The target is bacterial ribosome-binding factor A: MSTYQRPERVAQQLTQILSALLRQGVRDPRVTPLTITRVRMSPDLRVADINVVPLGGDGNGEELVAGLESATGFLRRQVGRQLRLRHTPELRFHLDTMLDQAIEMTRLLDRMSSEREE

The starting design is a minibinder of 94 residues: SSPKEELEEIVEEFKKLKEKFEKGEKVKMKDIIKVLEEIKEFIKKNLKNPKLEELIESMIERAKGMEDIAAKWFMKQLLEKIAIILEKIRKIFS

Modelled complex:
Amino acid sequence: MSTYQRPERVAQQLTQILSALLRQGVRDPRVTPLTITRVRMSPDLRVADINVVPLGGDGNGEELVAGLESATGFLRRQVGRQLRLRHTPELRFHLDTMLDQAIEMTRLLDRMSSEREE
Amino acid sequence: SSPKEELEEIVEEFKKLKEKFEKGEKVKMKDIIKVLEEIKEFIKKNLKNPKLEELIESMIERAKGMEDIAAKWFMKQLLEKIAIILEKIRKIFS
């Protein structure tokens, strides 16, 4: 490999590629309109963890992720055509809690409550 | 009014929104954002914790990006997290 690519740069490229592919649509009807909220690459660039949320009407996050998992073979193949990596990363889809801020708030509030009890 | 009374007013407003959503009635993201703004002001006044202020502001900005076209699933998640946050704040002032 003649060019080193940083995981963050690859994550940005992958975000752009996947967003475009998913906007075109996939065959699985469970893959409704969605937003990619985060892509994290493993240091060796072999795994991508992709957080998604459903958009619009009656989206169902669990069905969305299941549909994406069913479509990973297709999505990975399309990604491989556009990324300039020796190995196309494995795509792992996760439902974004979307509220990582809310989770962190509850943890902080719990700590404040515990400190007052002691 | 006292912090506890102010908080209970926010809790009551939130409960009405949550009940409306559970009955299948349309809940607009702007109504949820209004509750989040009230929680933010309560935090600024009564908890004065810069990290909490940063976190609630981030939630508000993310919610604004979702507007009224947000999926029911997203609204359900947001309402559930707000309920938890309010209960945790309530415990601090119990």

All structures and outcomes described here come from computed predictions, not from measurements.

## Met59 to Glu

The binder's Met59, in helix 3, rests against target Gln101 and Ala102. With Glu in its place, the predicted hold on the target stays about the same. Glu59 keeps Gln101 and reaches target Met105, suggesting that methionine is not essential here. The starting design is retained.

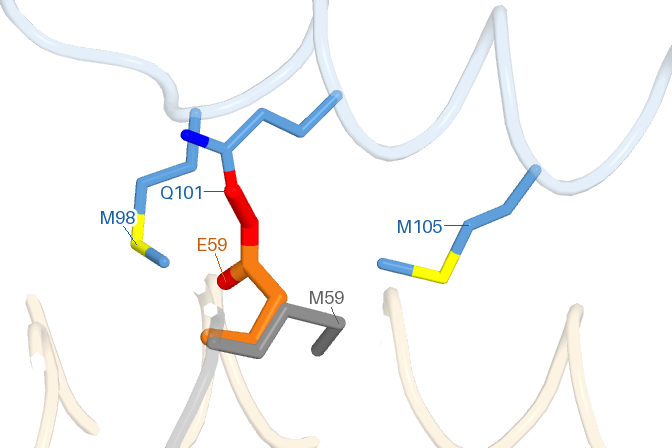
Met59 to Glu, with the old side chain gray, the new one orange, and target Met98, Gln101 and Met105 blue. Here and below, any dashes link polar atoms that lie close in one sampled model; the text counts only contacts that most of the models share.

## Ala70 to Gly

Ala70 lies in a binder loop and has no lasting contact with the target. For the Gly mutant, the computed result is a gain over the starting design. Gly70 makes no steady contact either, but binder Met66 now meets target Met98, so a more flexible loop may help indirectly. The mutation is kept.

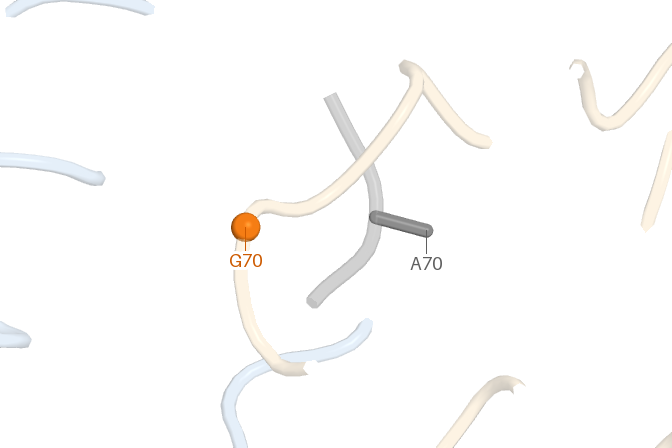
Ala70 to Gly, with no target residue near enough to show.

## Leu55 to Val

Leu55, in the binder's helix 3, touches target Gln101, Glu104 and Met105. Changing it to Val yields a binder predicted to match the best design so far. The smaller side chain still reaches Gln101 and Met105, which may be enough. Leu55 stays.

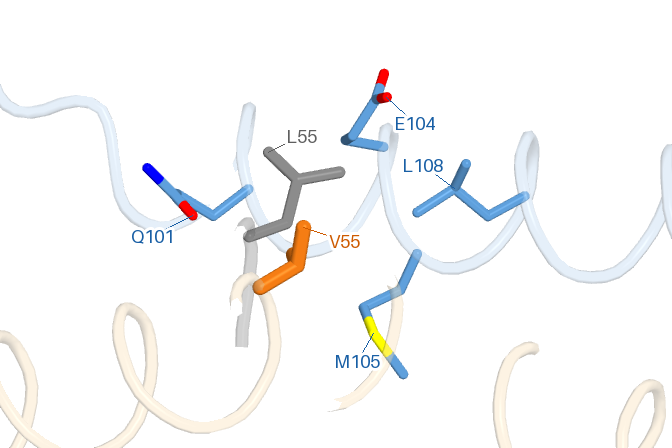
Leu55 to Val beside target Gln101, Glu104, Met105 and Leu108.

## Lys91 to Arg

The binder's Lys91, in helix 4, only grazes target Ser113. Once Arg replaces it, the binder is modelled to bind much as before. Arg91 brushes target Asp110 and Ser113, and exchanging positive side chains at so light a contact seems to matter little. Lys91 is retained.

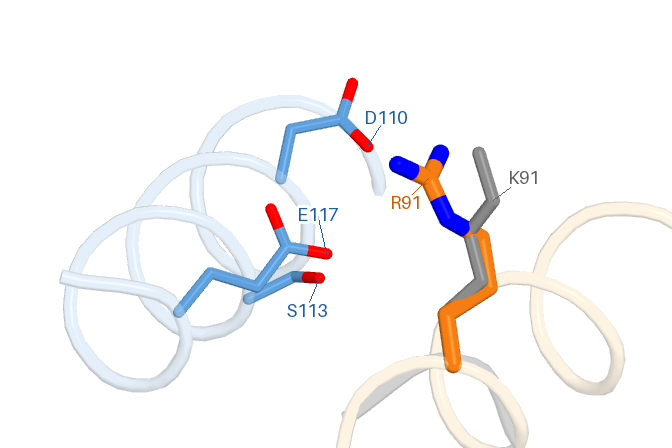
Lys91 to Arg near target Asp110, Ser113 and Glu117.

## Gly65 to Phe

Gly65, in the binder's helix 3, just reaches target Arg38. With Phe here, the binder is expected to bind more tightly. The ring lies against the target strand from Ile36 to Val39 and against helical Thr15, probably burying surface that glycine leaves open. Binder Glu61 also gains salt bridges to target Arg38 and Arg40, though some contacts with target Glu104 and Leu108 lapse. Phe65 is carried forward.

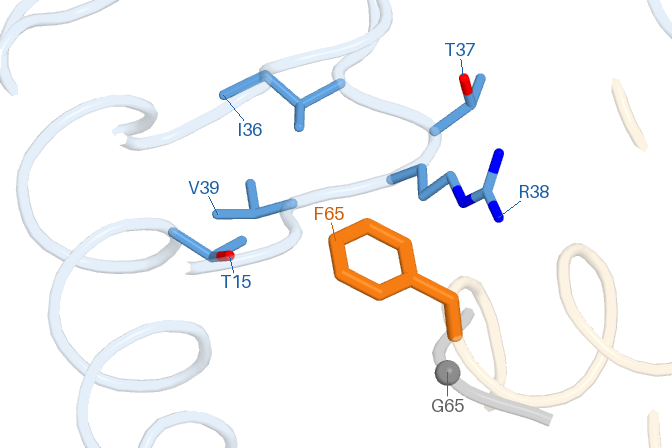
Gly65 to Phe with target Thr15, Ile36, Thr37, Arg38 and Val39.

## Asn49 to Phe and Ser58 to Ile

The binder's loop residue Asn49 skims target Leu108 and Met112, while Ser58, in helix 3, skims target Met98. Provided both mutations are present, the predicted hold tightens. Phe49 settles against target Met105, Leu108, Leu109 and Met112, a nonpolar helix face, and Ile58 against Met98. Both put hydrophobic side chains on hydrophobic surface, but this mutant cannot separate their contributions. Both are kept.

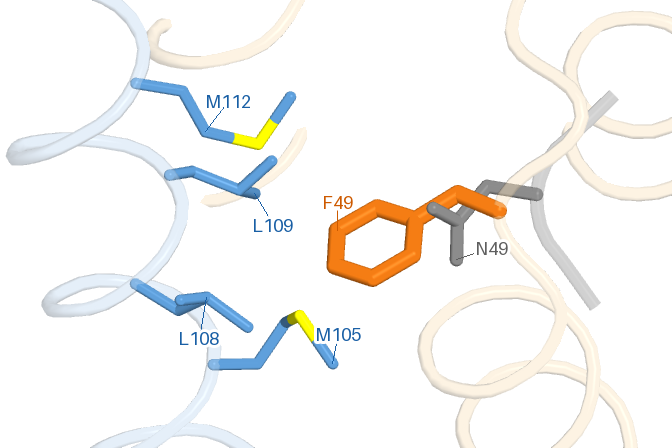
Asn49 to Phe with target Met105, Leu108, Leu109 and Met112.

## Glu61 to Asp

In the best design so far, Glu61 of helix 3 forms a salt bridge with target Arg38. Computed binding improves for the Asp mutant. Asp61 lies against Arg38 and pairs with both it and target Arg40, so the shorter side chain may place its negative charge better. The mutation is carried forward.

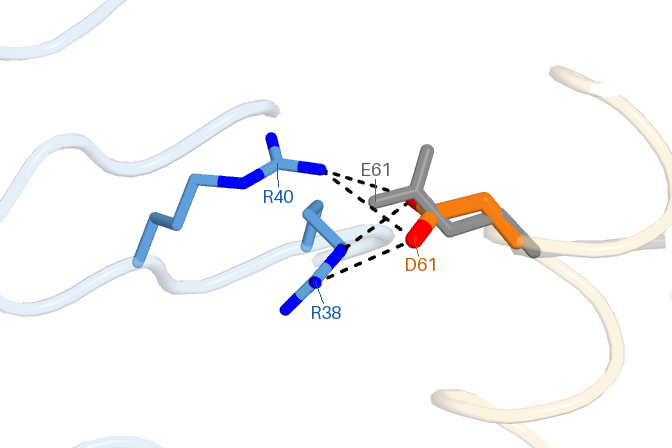
Glu61 to Asp beside target Arg38 and Arg40.

## Arg62 to Ala

The binder's Arg62, in helix 3, contacts target Thr37, Arg38 and Met98 and forms a salt bridge with Asp96, but sits near the like charges of Arg38 and Arg40. Changing it to Ala yields a far looser binder in the prediction. Ala62 only grazes Thr37, and binder Asp61 loses its bridge to Arg40. The lost interactions apparently outweigh any relief from repulsion, and Arg62 stays.

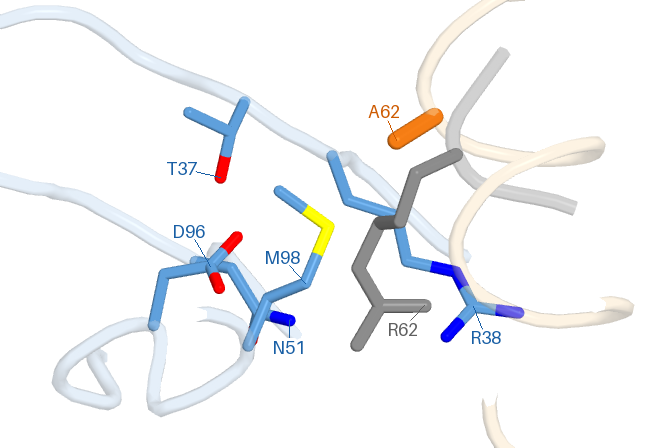
Arg62 to Ala among target Thr37, Arg38, Asn51, Asp96 and Met98.

## Ile85 to Val

Ile85, in the binder's helix 4, lightly touches target Ala102, Thr106 and Leu109. Once it becomes Val, predicted binding is about as before. Val85 makes the same faint contacts, so the extra carbon probably contributes little. Ile85 is retained.

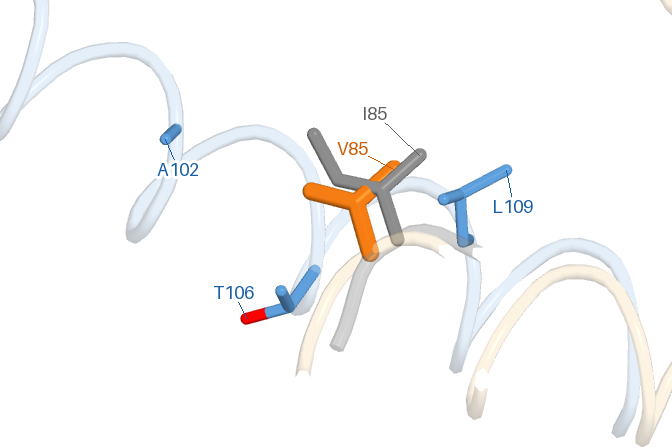
Ile85 to Val near target Ala102, Thr106 and Leu109.

## Asp61 to Tyr

The binder's Asp61 pairs with target Arg38 and Arg40. With Tyr here, the binder is expected to bind much less tightly. The bulky, neutral side chain loses both salt bridges and finds no steady contact, which suggests that this site calls for negative charge. Asp61 stays.

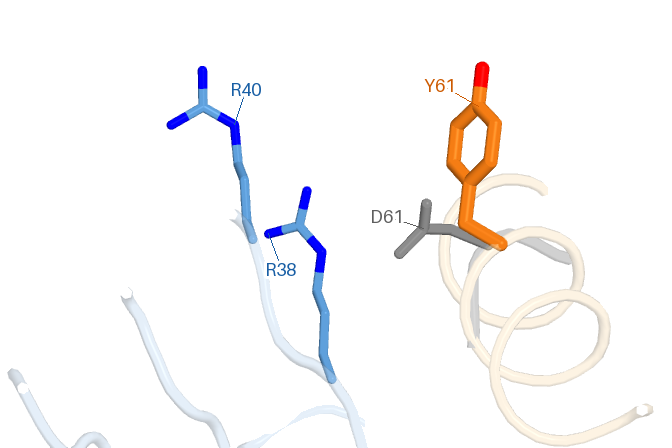
Asp61 to Tyr with target Arg38 and Arg40.

## Ile92 to Leu

Ile92, near the end of the binder's helix 4, contacts target Met112 and Arg116, with a backbone hydrogen bond to the latter. With Leu present, the predicted hold is essentially unchanged. Leu92 leans on target Ser113 in place of Arg116 but preserves the Met112 contact and the hydrogen bond, which may explain the tolerance. Ile92 is retained.

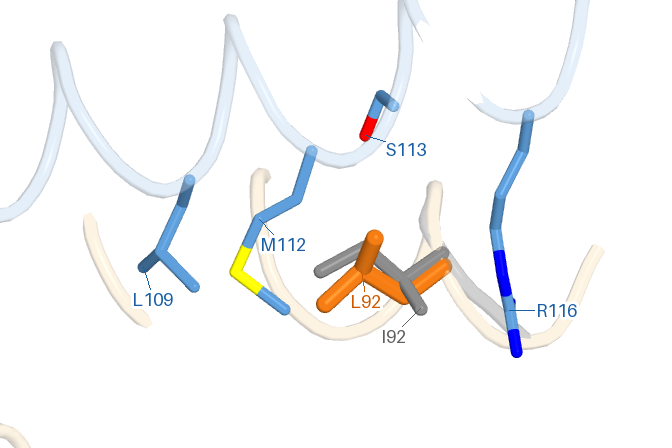
Ile92 to Leu beside target Leu109, Met112, Ser113 and Arg116.

## Pro50 to Lys

Pro50 begins the binder's helix 3 and makes no stable target contact. For the Lys mutant, the computed result is parity with the best design so far. Lys50 also finds no partner, consistent with a position outside the interface. Pro50 stays.

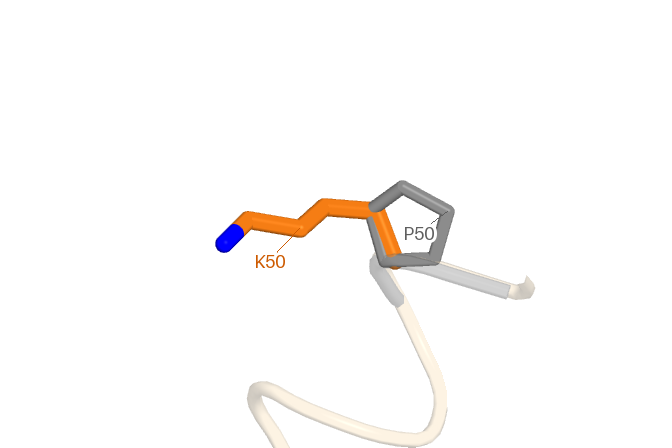
Pro50 to Lys, with no target residue close enough to draw.

## Phe49 to Asn

The binder's Phe49 covers target Met105, Leu108, Leu109 and Met112. Restoring Asn yields a binder predicted to be far looser. Asn49 only skims Leu108 and Met112, and binder Asp61 loses its bridge to target Arg40. Because Ile58 is still present, this mutant isolates the value of Phe49, which probably suits the nonpolar patch better than a polar amide does. Phe49 stays.

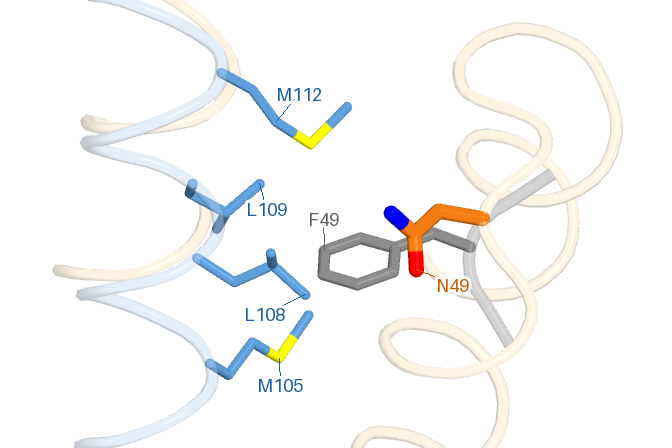
Phe49 to Asn with target Met105, Leu108, Leu109 and Met112.

## Phe49 to Gly

This mutation removes the binder's side chain from the same patch. Once Gly is in place, the binder is modelled to bind more loosely. Gly49 has no steady target contact, so lost packing is the likely cause, although the contacts do not clearly explain why Asn costs more. Phe49 is retained.

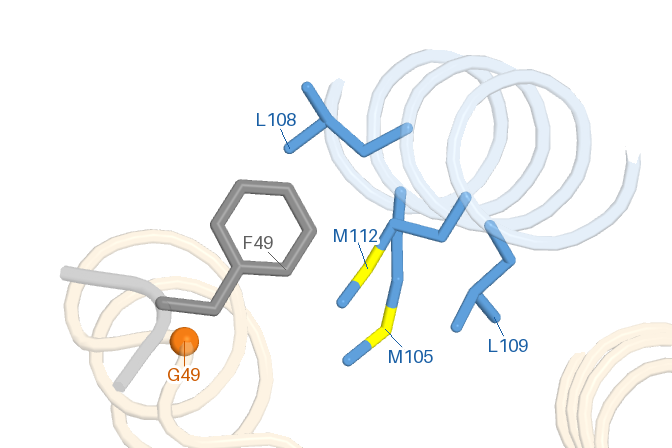
Phe49 to Gly with target Met105, Leu108, Leu109 and Met112.

## Lys81 to Ser

Lys81, in the binder's helix 4, lies along target Leu99, Ala102 and Ile103. With Ser, the binder is expected to bind less tightly. Ser81 scarcely reaches Leu99 and Ala102 and misses Ile103. These partners are nonpolar, so lysine probably contributes through its long hydrocarbon stem. Lys81 stays.

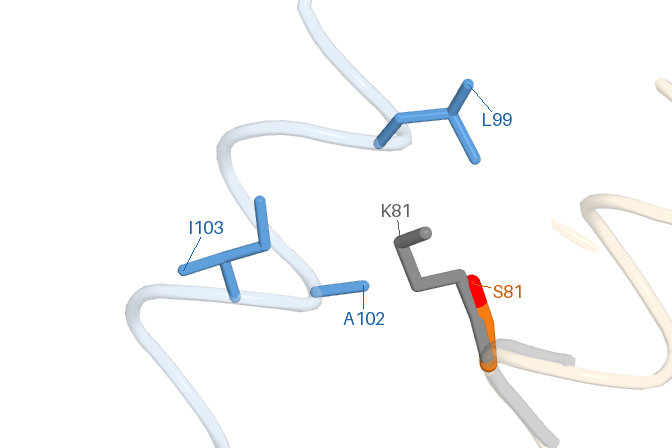
Lys81 to Ser beside target Leu99, Ala102 and Ile103.

## Phe49 to Leu

Here an aliphatic side chain replaces the binder's ring on target Met105, Leu108, Leu109 and Met112. With Leu present, the predicted hold remains about the same. Leu49 contacts only Met112, so hydrophobic character may count for more here than breadth of contact. Phe49 is retained.

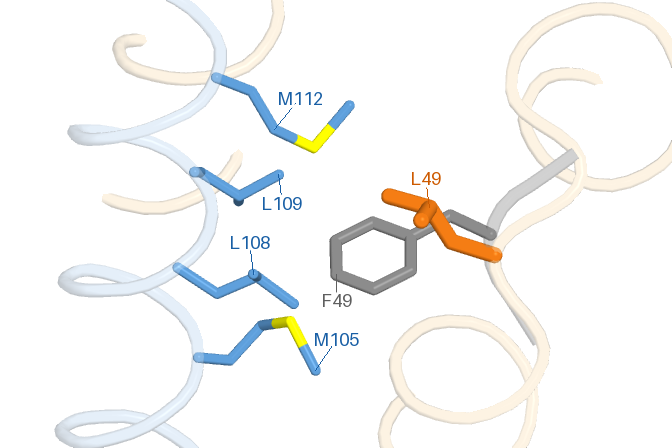
Phe49 to Leu with target Met105, Leu108, Leu109 and Met112.

## Leu52 to Thr

Leu52, in the binder's helix 3, sits against target Met105 and Leu109. For the Thr mutant, the computed result is a loss relative to the best design so far. Thr52 keeps only Met105 and is probably too short and polar for this surface. Leu52 stays.

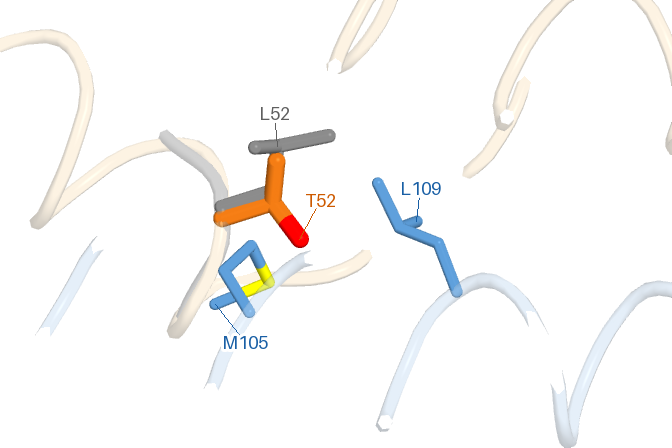
Leu52 to Thr beside target Met105 and Leu109.

## Ile85 to Val and Ile92 to Leu

In the binder's helix 4, Ile85 grazes target Ala102, Thr106 and Leu109, and Ile92 contacts target Met112 and Arg116. Applied together, the mutations yield a binder predicted to be about equal to the best design so far. Val85 rests on Ala102, and Leu92 on Met112 and Ser113, with the backbone hydrogen bond to Arg116 intact. These conservative changes seem as neutral together as apart, and neither is kept.

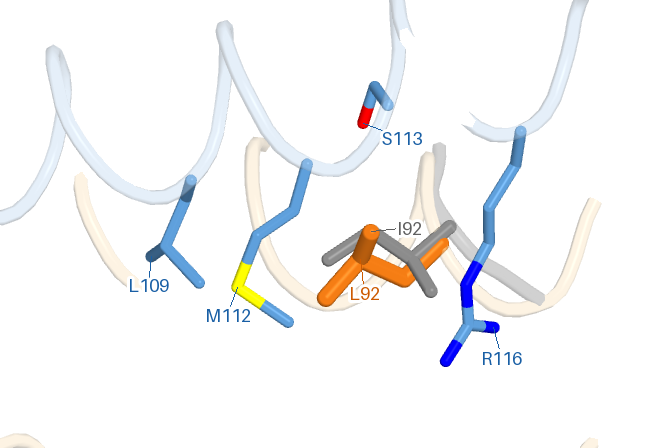
Ile92 to Leu in the double mutant, with target Leu109, Met112, Ser113 and Arg116.

## What the target asks of a binder

The best design overall carries Asn49 to Phe, Ser58 to Ile, Glu61 to Asp, Gly65 to Phe and Ala70 to Gly. It is predicted to bind far better than the starting design, with a confidently modelled interface.

Its sequence is: SSPKEELEEIVEEFKKLKEKFEKGEKVKMKDIIKVLEEIKEFIKKNLKFPKLEELIEIMIDRAKFMEDIGAKWFMKQLLEKIAIILEKIRKIFS

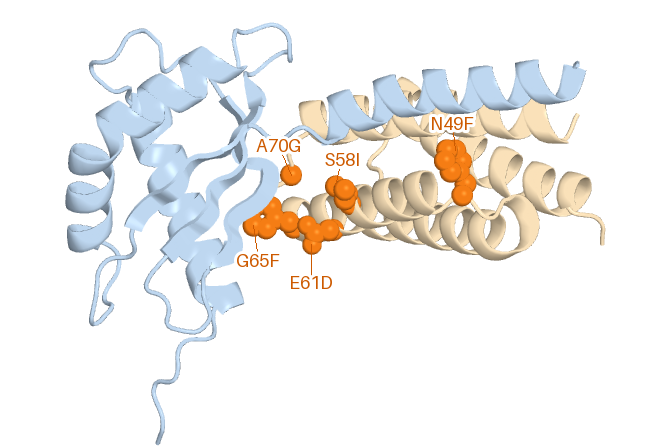
The final complex, with the target pale blue, the binder pale orange and the mutated side chains as orange spheres.

The predictions favor a binder that engages two surfaces. Against the target helix bearing Met105, Leu109 and Met112, they favor hydrophobic side chains: Phe or Leu at binder position 49 and Leu at 52, along with a long side chain such as Lys at 81. Against the target strand around Arg38, they favor Phe at 65, Asp at 61 to pair with the arginines, and Arg at 62, which also reaches target Asp96. Gly70 appears to help indirectly, while Ile58 is never tested alone.

The predictions disfavor small or polar replacements at binder positions 49 and 52, truncation at 62 or 81, and a neutral aromatic ring at 61. The substitutions tried at 50, 55, 59, 85, 91 and 92 make little predicted difference.